# Engineering a nanobody against ISCU

The target is the iron-sulfur cluster assembly enzyme ISCU, the scaffold on which these clusters are built. The site spans a set of beta strands and the neighbouring loops and helices, with both charged and nonpolar side chains exposed.

Target sequence: HHLRRRFQGKAGHGQAPPAPPAVVDHYENPRNVGSLDRNAKNVGTGLVGAPACGDVMKLQVEVDENGRIVDARFKTFGCGSAIASSSLATEWVKGKTVDEALKIKNTDIAKELCLPPVKLHCSMLAEDAIKAALADYKLKQDPKKGESEQKAN

Starting nanobody (VHH): QVQLQESGGGLVQPGGSLRLSCAASGFTFEDAWMYWVRQAPEKGLEWVSVIEDGDGYTYYADSVKGRFTVSRDNAKNTLYLQMNSLKPEDAAQYYCAKDQYDEGGPSADVRGQGTQVTVSS

Predicted complex (target, then binder):
């Protein structure tokens, strides 16, 4: 199935400039697409959406007993910049400790992808997705809260 | 060709209910994540709900949690959105969508016409 879908919440954003090469690369060759077992205690899941656009990102991390992220997966519905931001985010968190991954900033993502100002919210969403996934992971490790009922954030 | 056809919209009073449907064809529906998104006049597109393949895990935007329920019937290739306790701010054109990461990566533009939900007293 080779299906491209465009939801035109980006009509004002989709006027004109060609996407930066890094965005095109990540959009056409996304890294780490997929899912991890959300029920696993060592997997953190974050799903975040932007208030004024239709972008939604799911980012998951698998953390080993030493606190290192050994796998990261994403699925994103949105524009090419949103897909590229989450794709890059999964590349950058792999191999890092939880604390190191929390230091990744939207400005670093935006710089790496050469995002124009109108697309900066995509890099912010990716940073938020990382934080949400790591927060979910940390909540699962807390003995007092590890048995709490987990609802979507 | 991938096709998505939304239906079930209409006029409802605040507090009322509607059930939207999305008939899908041209792809392996059961393997796809499915989405509901909406667009109010002069506003951007807003995500509403996501349902995964497999066990069908669901996610909701904060604005609709507890009021909307997404579901799927893989035998009928149909996605549903049950909307309860409707509010004026829920008025929008509602669209269904499939994930962009089926076999072979992001792919072709698929557009339904959407279905209009109007909430008025």
């Amino acid at each position: 199935h080779h299906l491209r879908r465009r939801f035109q919440g980006k009509a004002g954003h989709g006027q004109a400039p060609p996407a930066p090469p890094a965005v095109v690369d990540h959009y056409e060759n996304p890294r780490n697409v997929g899912s991890l077992d959300r029920n696993a205690k060592n997997v953190g899941t974050g799903l975040v959406g932007a208030p004024a656009c239709g972008d939604v990102m799911k980012l998951q991390v698998e953390v080993d007993e030493n606190g290192r992220i050994v796998d990261a997966r994403f699925k994103t519905f949105g524009c090419g910049s949103a897909i590229a931001s989450s794709s890059l985010a999964t590349e950058w968190v792999k191999g890092k400790t939880v604390d190191e991954a929390l230091k990744i900033k939207n400005t670093d993502i935006a710089k790496e992808l050469c995002l124009p100002p109108v697309k900066l919210h995509c890099s912010m969403l990716a940073e938020d997705a990382i934080k949400a996934a790591l927060a979910d992971y940390k909540l699962k490790q807390d003995p007092k809260k590890g048995e709490s009922e987990q609802k979507a954030n | 060709q991938v096709q998505l056809q939304e239906s079930g919209g209409g006029l409802v009073q605040p507090g009322g209910s509607l059930r939207l449907s999305c008939a899908a064809s041209g792809f392996t529906f059961e393997d796809a994540w499915m989405y509901w998104v909406r667009q109010a006049p002069e506003k951007g597109l807003e995500w509403v709900s996501v349902i995964e393949d497999g066990d069908g895990y669901t996610y909701y935007a904060d604005s609709v949690k507890g009021r909307f329920t997404v579901s799927r019937d893989n035998a009928k290739n149909t996605l549903y959105l049950q909307m309860n306790s409707l509010k004026p701010e829920d008025a929008a054109q509602y669209y269904c969508a499939k994930d962009q990461y089926d076999e072979g990566g992001p792919s072709a533009d698929v557009r339904g016409q959407g279905t209009q939900v109007t909430v008025s007293s």

Residues are numbered sequentially along each chain, not by an antibody scheme. All structures and binding outcomes here are computed rather than measured.

At the start, the binder's framework lies against target G49, G54, V56 and F77. Its CDR1 and CDR2 loops face target R38, L47, K58 and K75, while CDR3 reaches toward target Y27, P30 and I83.

## Mutant 1: A108W

Binder A108, in CDR3, only grazes target L3. A108W is expected to leave affinity about the same, and the starting design remains the running best.

The tryptophan finds no lasting partner, the binder shifts, and its V37 loses contact with target F77. The extra bulk seems to offer nothing here.

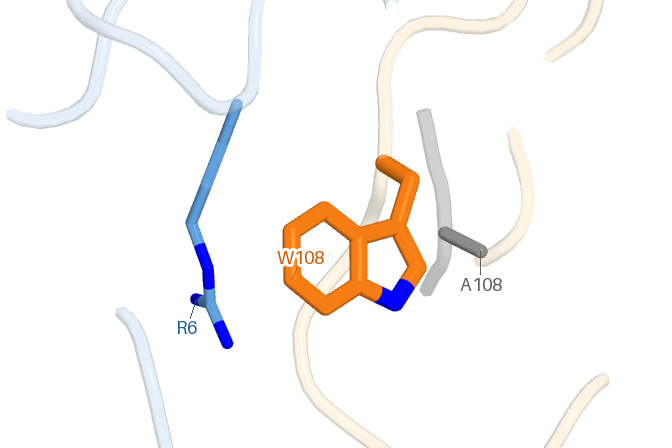
A108W near target R6, with the old binder laid onto the new pose, the old side chain gray, the new one orange and target residues blue. The close-ups each come from a single predicted structure, whose polar contacts are dashed; a bond that most other predictions lack is treated as absent in the text.

## Mutant 2: Q100Y

Binder Q100, in CDR3, hydrogen-bonds to the backbone of target G78. The predicted binding of Q100Y is far weaker than that of the running best.

Y100 rests against target I83, and binder W33 gains contact with target L47. These additions probably fail to repay the lost hydrogen bond.

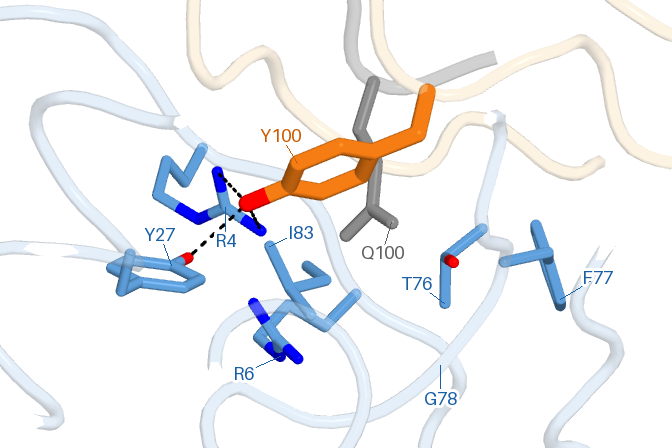
Q100Y with target Y27, T76, F77, G78 and I83.

## Mutant 3: Q100L

Leucine now replaces the same glutamine, the partner of target G78. With Q100L, the modelled binder holds the target less tightly.

L100 also meets target I83, and the pose shifts. The penalty is smaller than for tyrosine, but exchanging the hydrogen bond for this contact again looks like a poor trade.

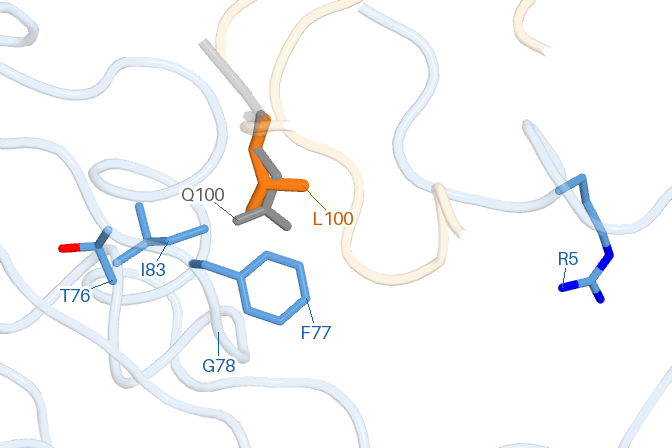
Q100L with target T76, F77, G78 and I83.

## Mutant 4: G105K/A108Y

In CDR3, G105 has no stable partner and A108 brushes target L3. G105K/A108Y is expected to lower affinity.

Neither new side chain settles on the target, and the binder moves. Losing glycine's flexibility could matter, but the contacts do not explain the result.

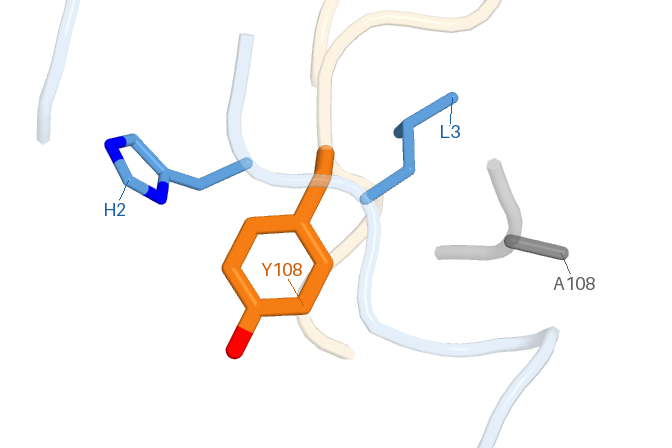
A108Y near target H2 and L3, with the old binder laid onto the new pose.

## Mutant 5: W33V/E52T

W33 in CDR1 lies against target K58 and K75, while E52 in CDR2 forms a salt bridge with that same K58. Binding of W33V/E52T is computed to be weaker than that of the running best.

V33 keeps only target K75, and T52 scarcely reaches target L47 and K58. In the shifted pose, binder D31 bonds to target K75, and binder D53 to target S35 and K58. These gains apparently cannot replace the lost packing and original salt bridge.

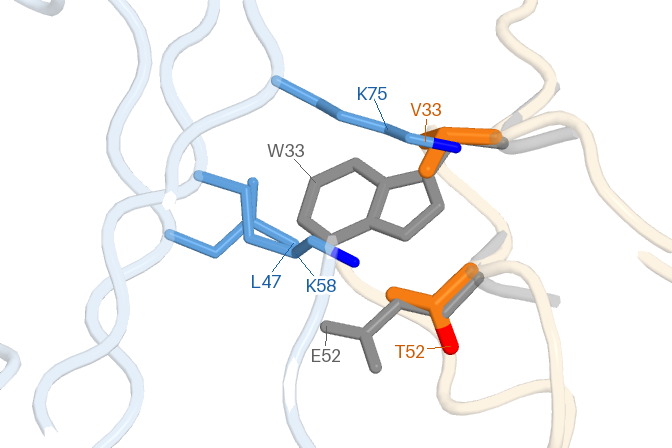
W33V/E52T with target L47, K58 and K75, the old binder laid onto the new pose.

## Mutant 6: Y101F/D102V

In CDR3, Y101 sits against target P30, V33, F74, K75 and I83, while D102 has no consistent contact. With Y101F/D102V, the binder is predicted to bind more tightly, and this becomes the running best.

F101 keeps all those partners except K75. The pose adjusts, bringing binder E46 against target P51. This nonpolar patch may prefer a ring without a hydroxyl, or removing the charge at 102 may help the loop; the two effects cannot be separated.

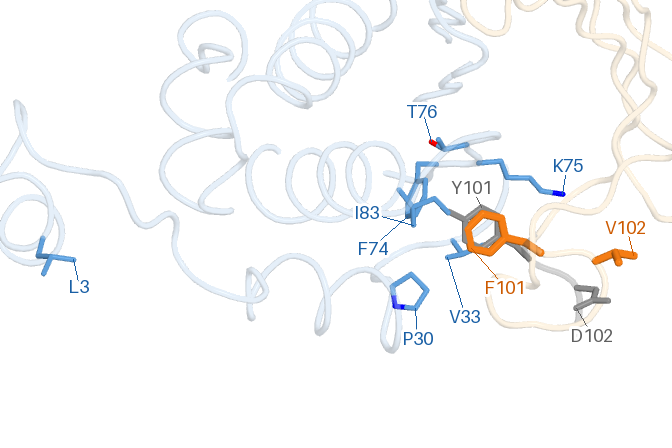
Y101F/D102V with target P30, V33, F74, K75 and I83.

## Mutant 7: Y35A/F101E

Y35 in CDR1 touches target F77, and binder F101 covers the nonpolar patch. Y35A/F101E is expected to lower affinity sharply.

A35 still meets target F77, but E101 leaves the patch and only skims target T76. As the binder shifts, its Q100 loses target G78 and its P106 loses target Y27. A carboxylate is costly to bury among nonpolar groups, a likely cause, although the missing ring at 35 may contribute.

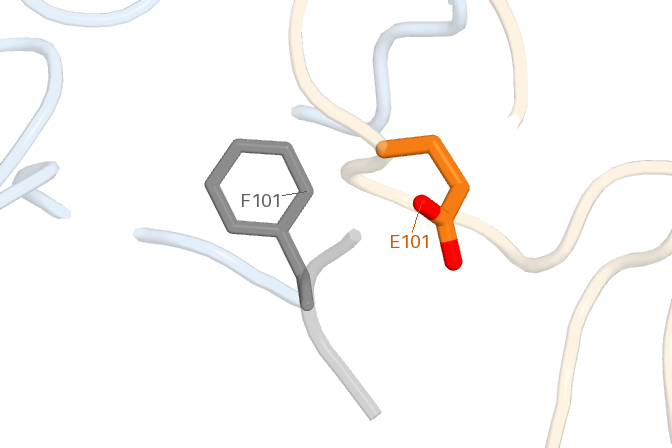
F101E, with the old binder laid onto the new pose and no target residue near enough to draw.

## Mutant 8: E103Y

Binder E103, in CDR3, makes no persistent contact with the target. Predicted binding of E103Y is far weaker than that of the running best.

The mutant cannot be placed reliably on the target, so no contacts are available to explain the loss.

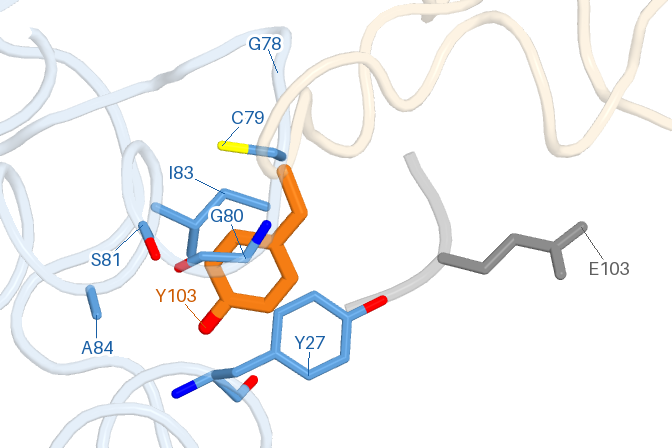
E103Y laid onto the earlier design's pose, near target Y27, G78, C79, G80 and I83.

## Mutant 9: W33D

Binder W33 lies against two target lysines, K58 and K75. With W33D, the modelled binder holds the target more tightly, and the change joins Y101F/D102V in the running best.

D33 forms salt bridges with both lysines. Binder D99 and Q100 gain packing against target K75 and F77 respectively, while contacts from binder L45, E46 and P106 to target C53, P51 and P30 lapse. Complementary charge probably suits this basic spot better than an aromatic ring does.

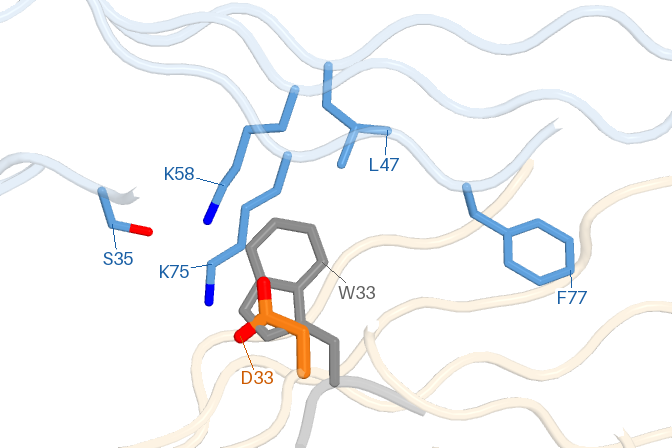
W33D with target S35, L47, K58, K75 and F77.

## Mutant 10: E52W/A108I

Binder E52 now forms salt bridges with target R38 and K58, while binder A108 has no regular partner. E52W/A108I is expected to reduce affinity greatly.

W52 lies against target R38, T45 and K58, and I108 grazes target F77 and G78. Target R38 gains a salt bridge from binder D55 but loses its hydrogen bond with binder Y59. Removing the acid between two basic residues is the likeliest cost, though neither change is tested alone.

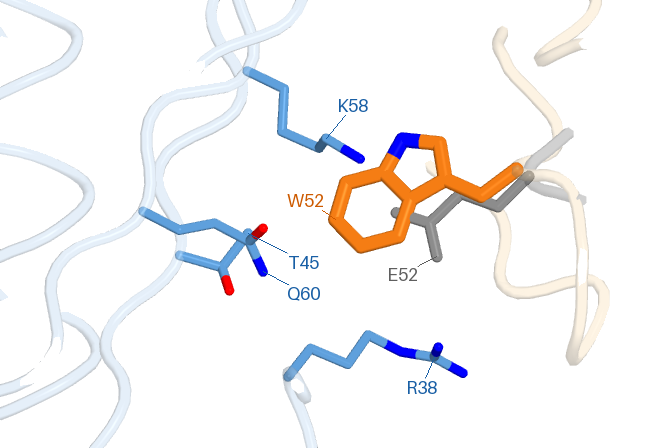
E52W with target R38, T45, K58 and Q60.

## Mutant 11: D33S/V50A

Binder D33 pairs with target K58 and K75, and V50 in CDR2 touches target L47. Computed binding of D33S/V50A is much weaker than that of the running best.

S33 holds neither lysine, A50 hardly reaches target L47, and binder D99 loses its packing against target K75. Binder L45 and D109 gain contacts with target C53 and F77, but the loss of both charge pairing and nonpolar contact probably outweighs them.

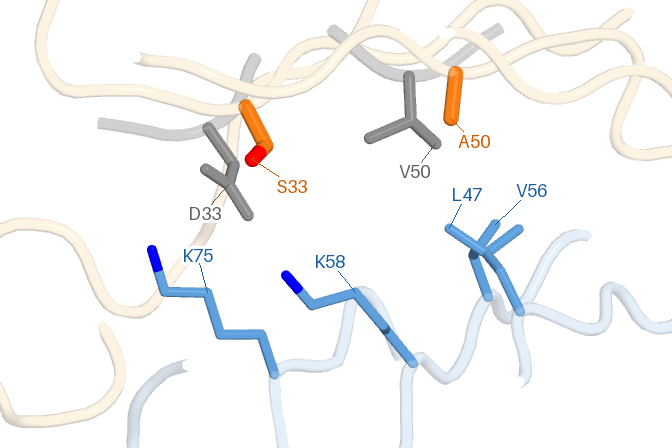
D33S/V50A with target L47, V56, K58 and K75.

## Mutant 12: V50L/D99S

Binder V50 meets target L47, while D99 in CDR3 lies along target K75 and forms a salt bridge with it. With V50L/D99S, the binder is predicted to bind less tightly.

S99 has no lasting contact, L50 only brushes target L47 despite its greater size, and binder W47 loses target G49. The missing charge, a poorer fit at 50, or both could be responsible.

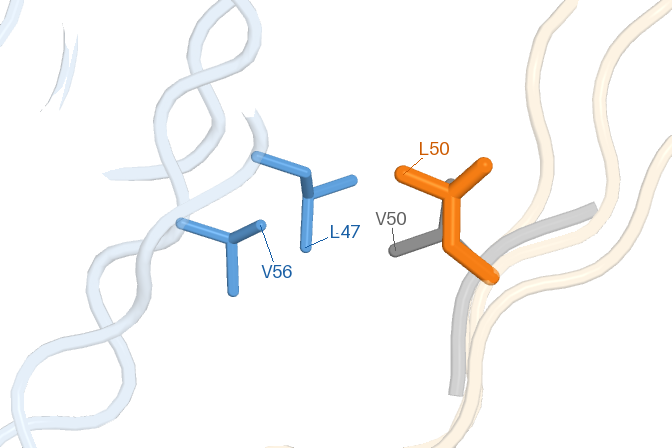
V50L with target L47 and V56.

## Mutant 13: E103Y

Binder E103 still lacks a stable partner, but the running best now carries W33D. Here E103Y is expected to leave affinity essentially intact, and it is not kept.

Y103 lies against target G54, F77, G78 and C79, with a backbone hydrogen bond to that G78. Binder D31 and D33 add contacts with target K75, and binder E52 with target R38, while binder W47 loses target L47. More contacts thus need not improve predicted binding, and the contrast with mutant 8 suggests that a change's effect depends on its background.

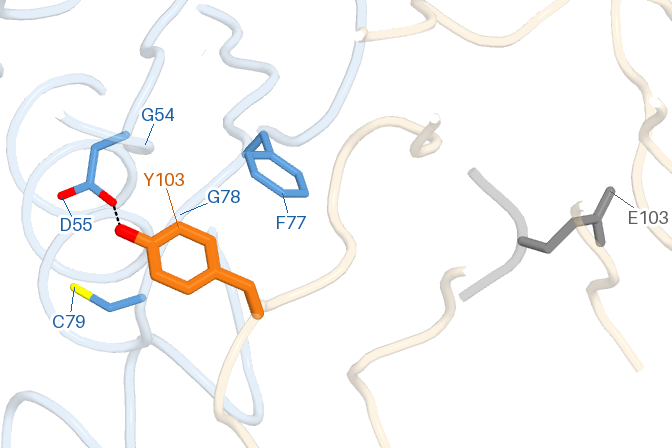
E103Y with target G54, D55, F77, G78 and C79, the old binder laid onto the new pose.

## Mutant 14: Q100M/E103Y

Binder Q100 touches target F77 and hydrogen-bonds to the backbone of target G78, while binder E103 remains unengaged. Predicted binding of Q100M/E103Y is stronger than that of the running best, and both changes are kept.

The pose shifts. M100 nestles against target P30, V33, F74, K75 and I83, taking over the first two from binder F101, and makes a backbone hydrogen bond with target T76. Y103 contacts target G54, D55, F77 and G78, hydrogen-bonding to that aspartate and, backbone to backbone, to G78.

Since E103Y alone is neutral on this background, the gain appears to need Q100M, perhaps in cooperation with Y103. Flexible methionine plausibly fills the nonpolar patch while other loop residues satisfy target G78.

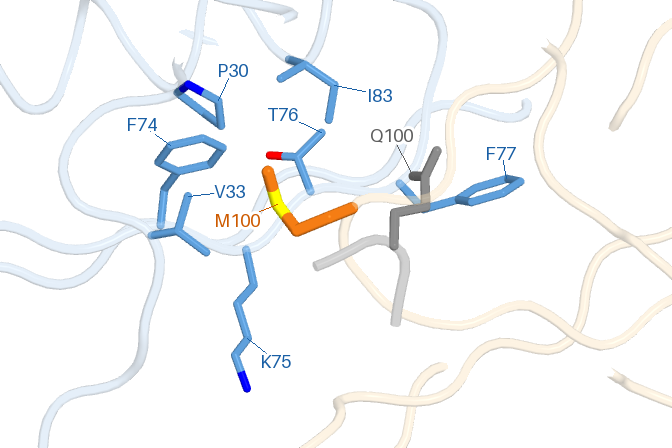
Q100M with target P30, V33, F74, K75, T76 and I83.

## Mutant 15: V102H

Binder V102 now rests against target Y27 and C79. V102H is expected to lower affinity and is not kept.

H102 makes no sustained contact, suggesting that this spot suits a compact nonpolar side chain better than a larger, polar ring.

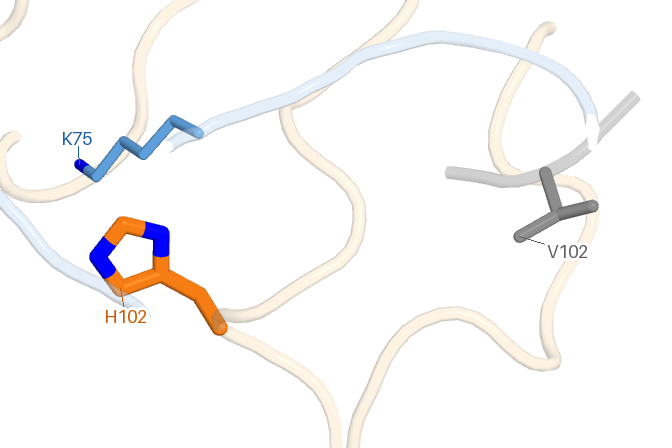
V102H with target K75, the old binder laid onto the new pose.

## The final design and what the target wants

The overall best is mutant 14, which carries W33D/Q100M/Y101F/D102V/E103Y. It is predicted to bind far more strongly than the starting design, with a confidently modelled interface.

Final sequence: QVQLQESGGGLVQPGGSLRLSCAASGFTFEDADMYWVRQAPEKGLEWVSVIEDGDGYTYYADSVKGRFTVSRDNAKNTLYLQMNSLKPEDAAQYYCAKDMFVYGGPSADVRGQGTQVTVSS

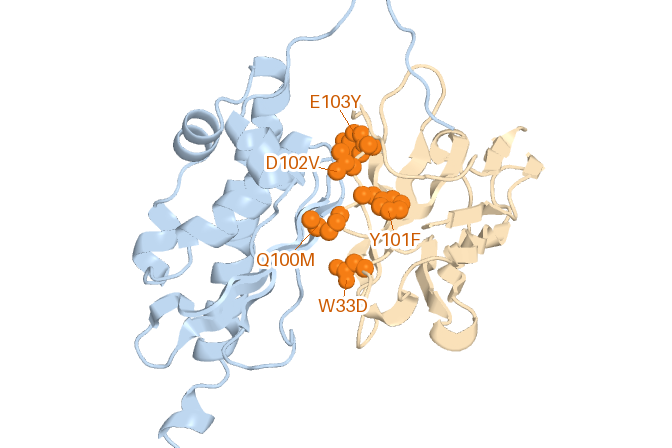
The final complex, with the target pale blue, the binder pale orange and side chains that differ from the start as orange spheres.

The predictions favor acidic side chains at binder positions 33, 52 and 99, facing target R38, K58 and K75. The evidence is most direct at 33, where aspartate is tested alone. Nearby, they support keeping binder V50 against target L47 and binder Y35 against target V56 and F77.

In CDR3, they favor a largely nonpolar stretch: M100 in the patch around target V33, F74 and I83, F101 on target F77, and V102 against target Y27 and C79. Y103 accompanies them beside target D55, and backbone hydrogen bonds to target T76 and G78 anchor the loop.

They disfavor designs that remove the acids, put charge into the nonpolar patch, replace V102 with histidine, or give up the bond to target G78 for little packing in return. Added bulk at binder position 108 brings no predicted benefit.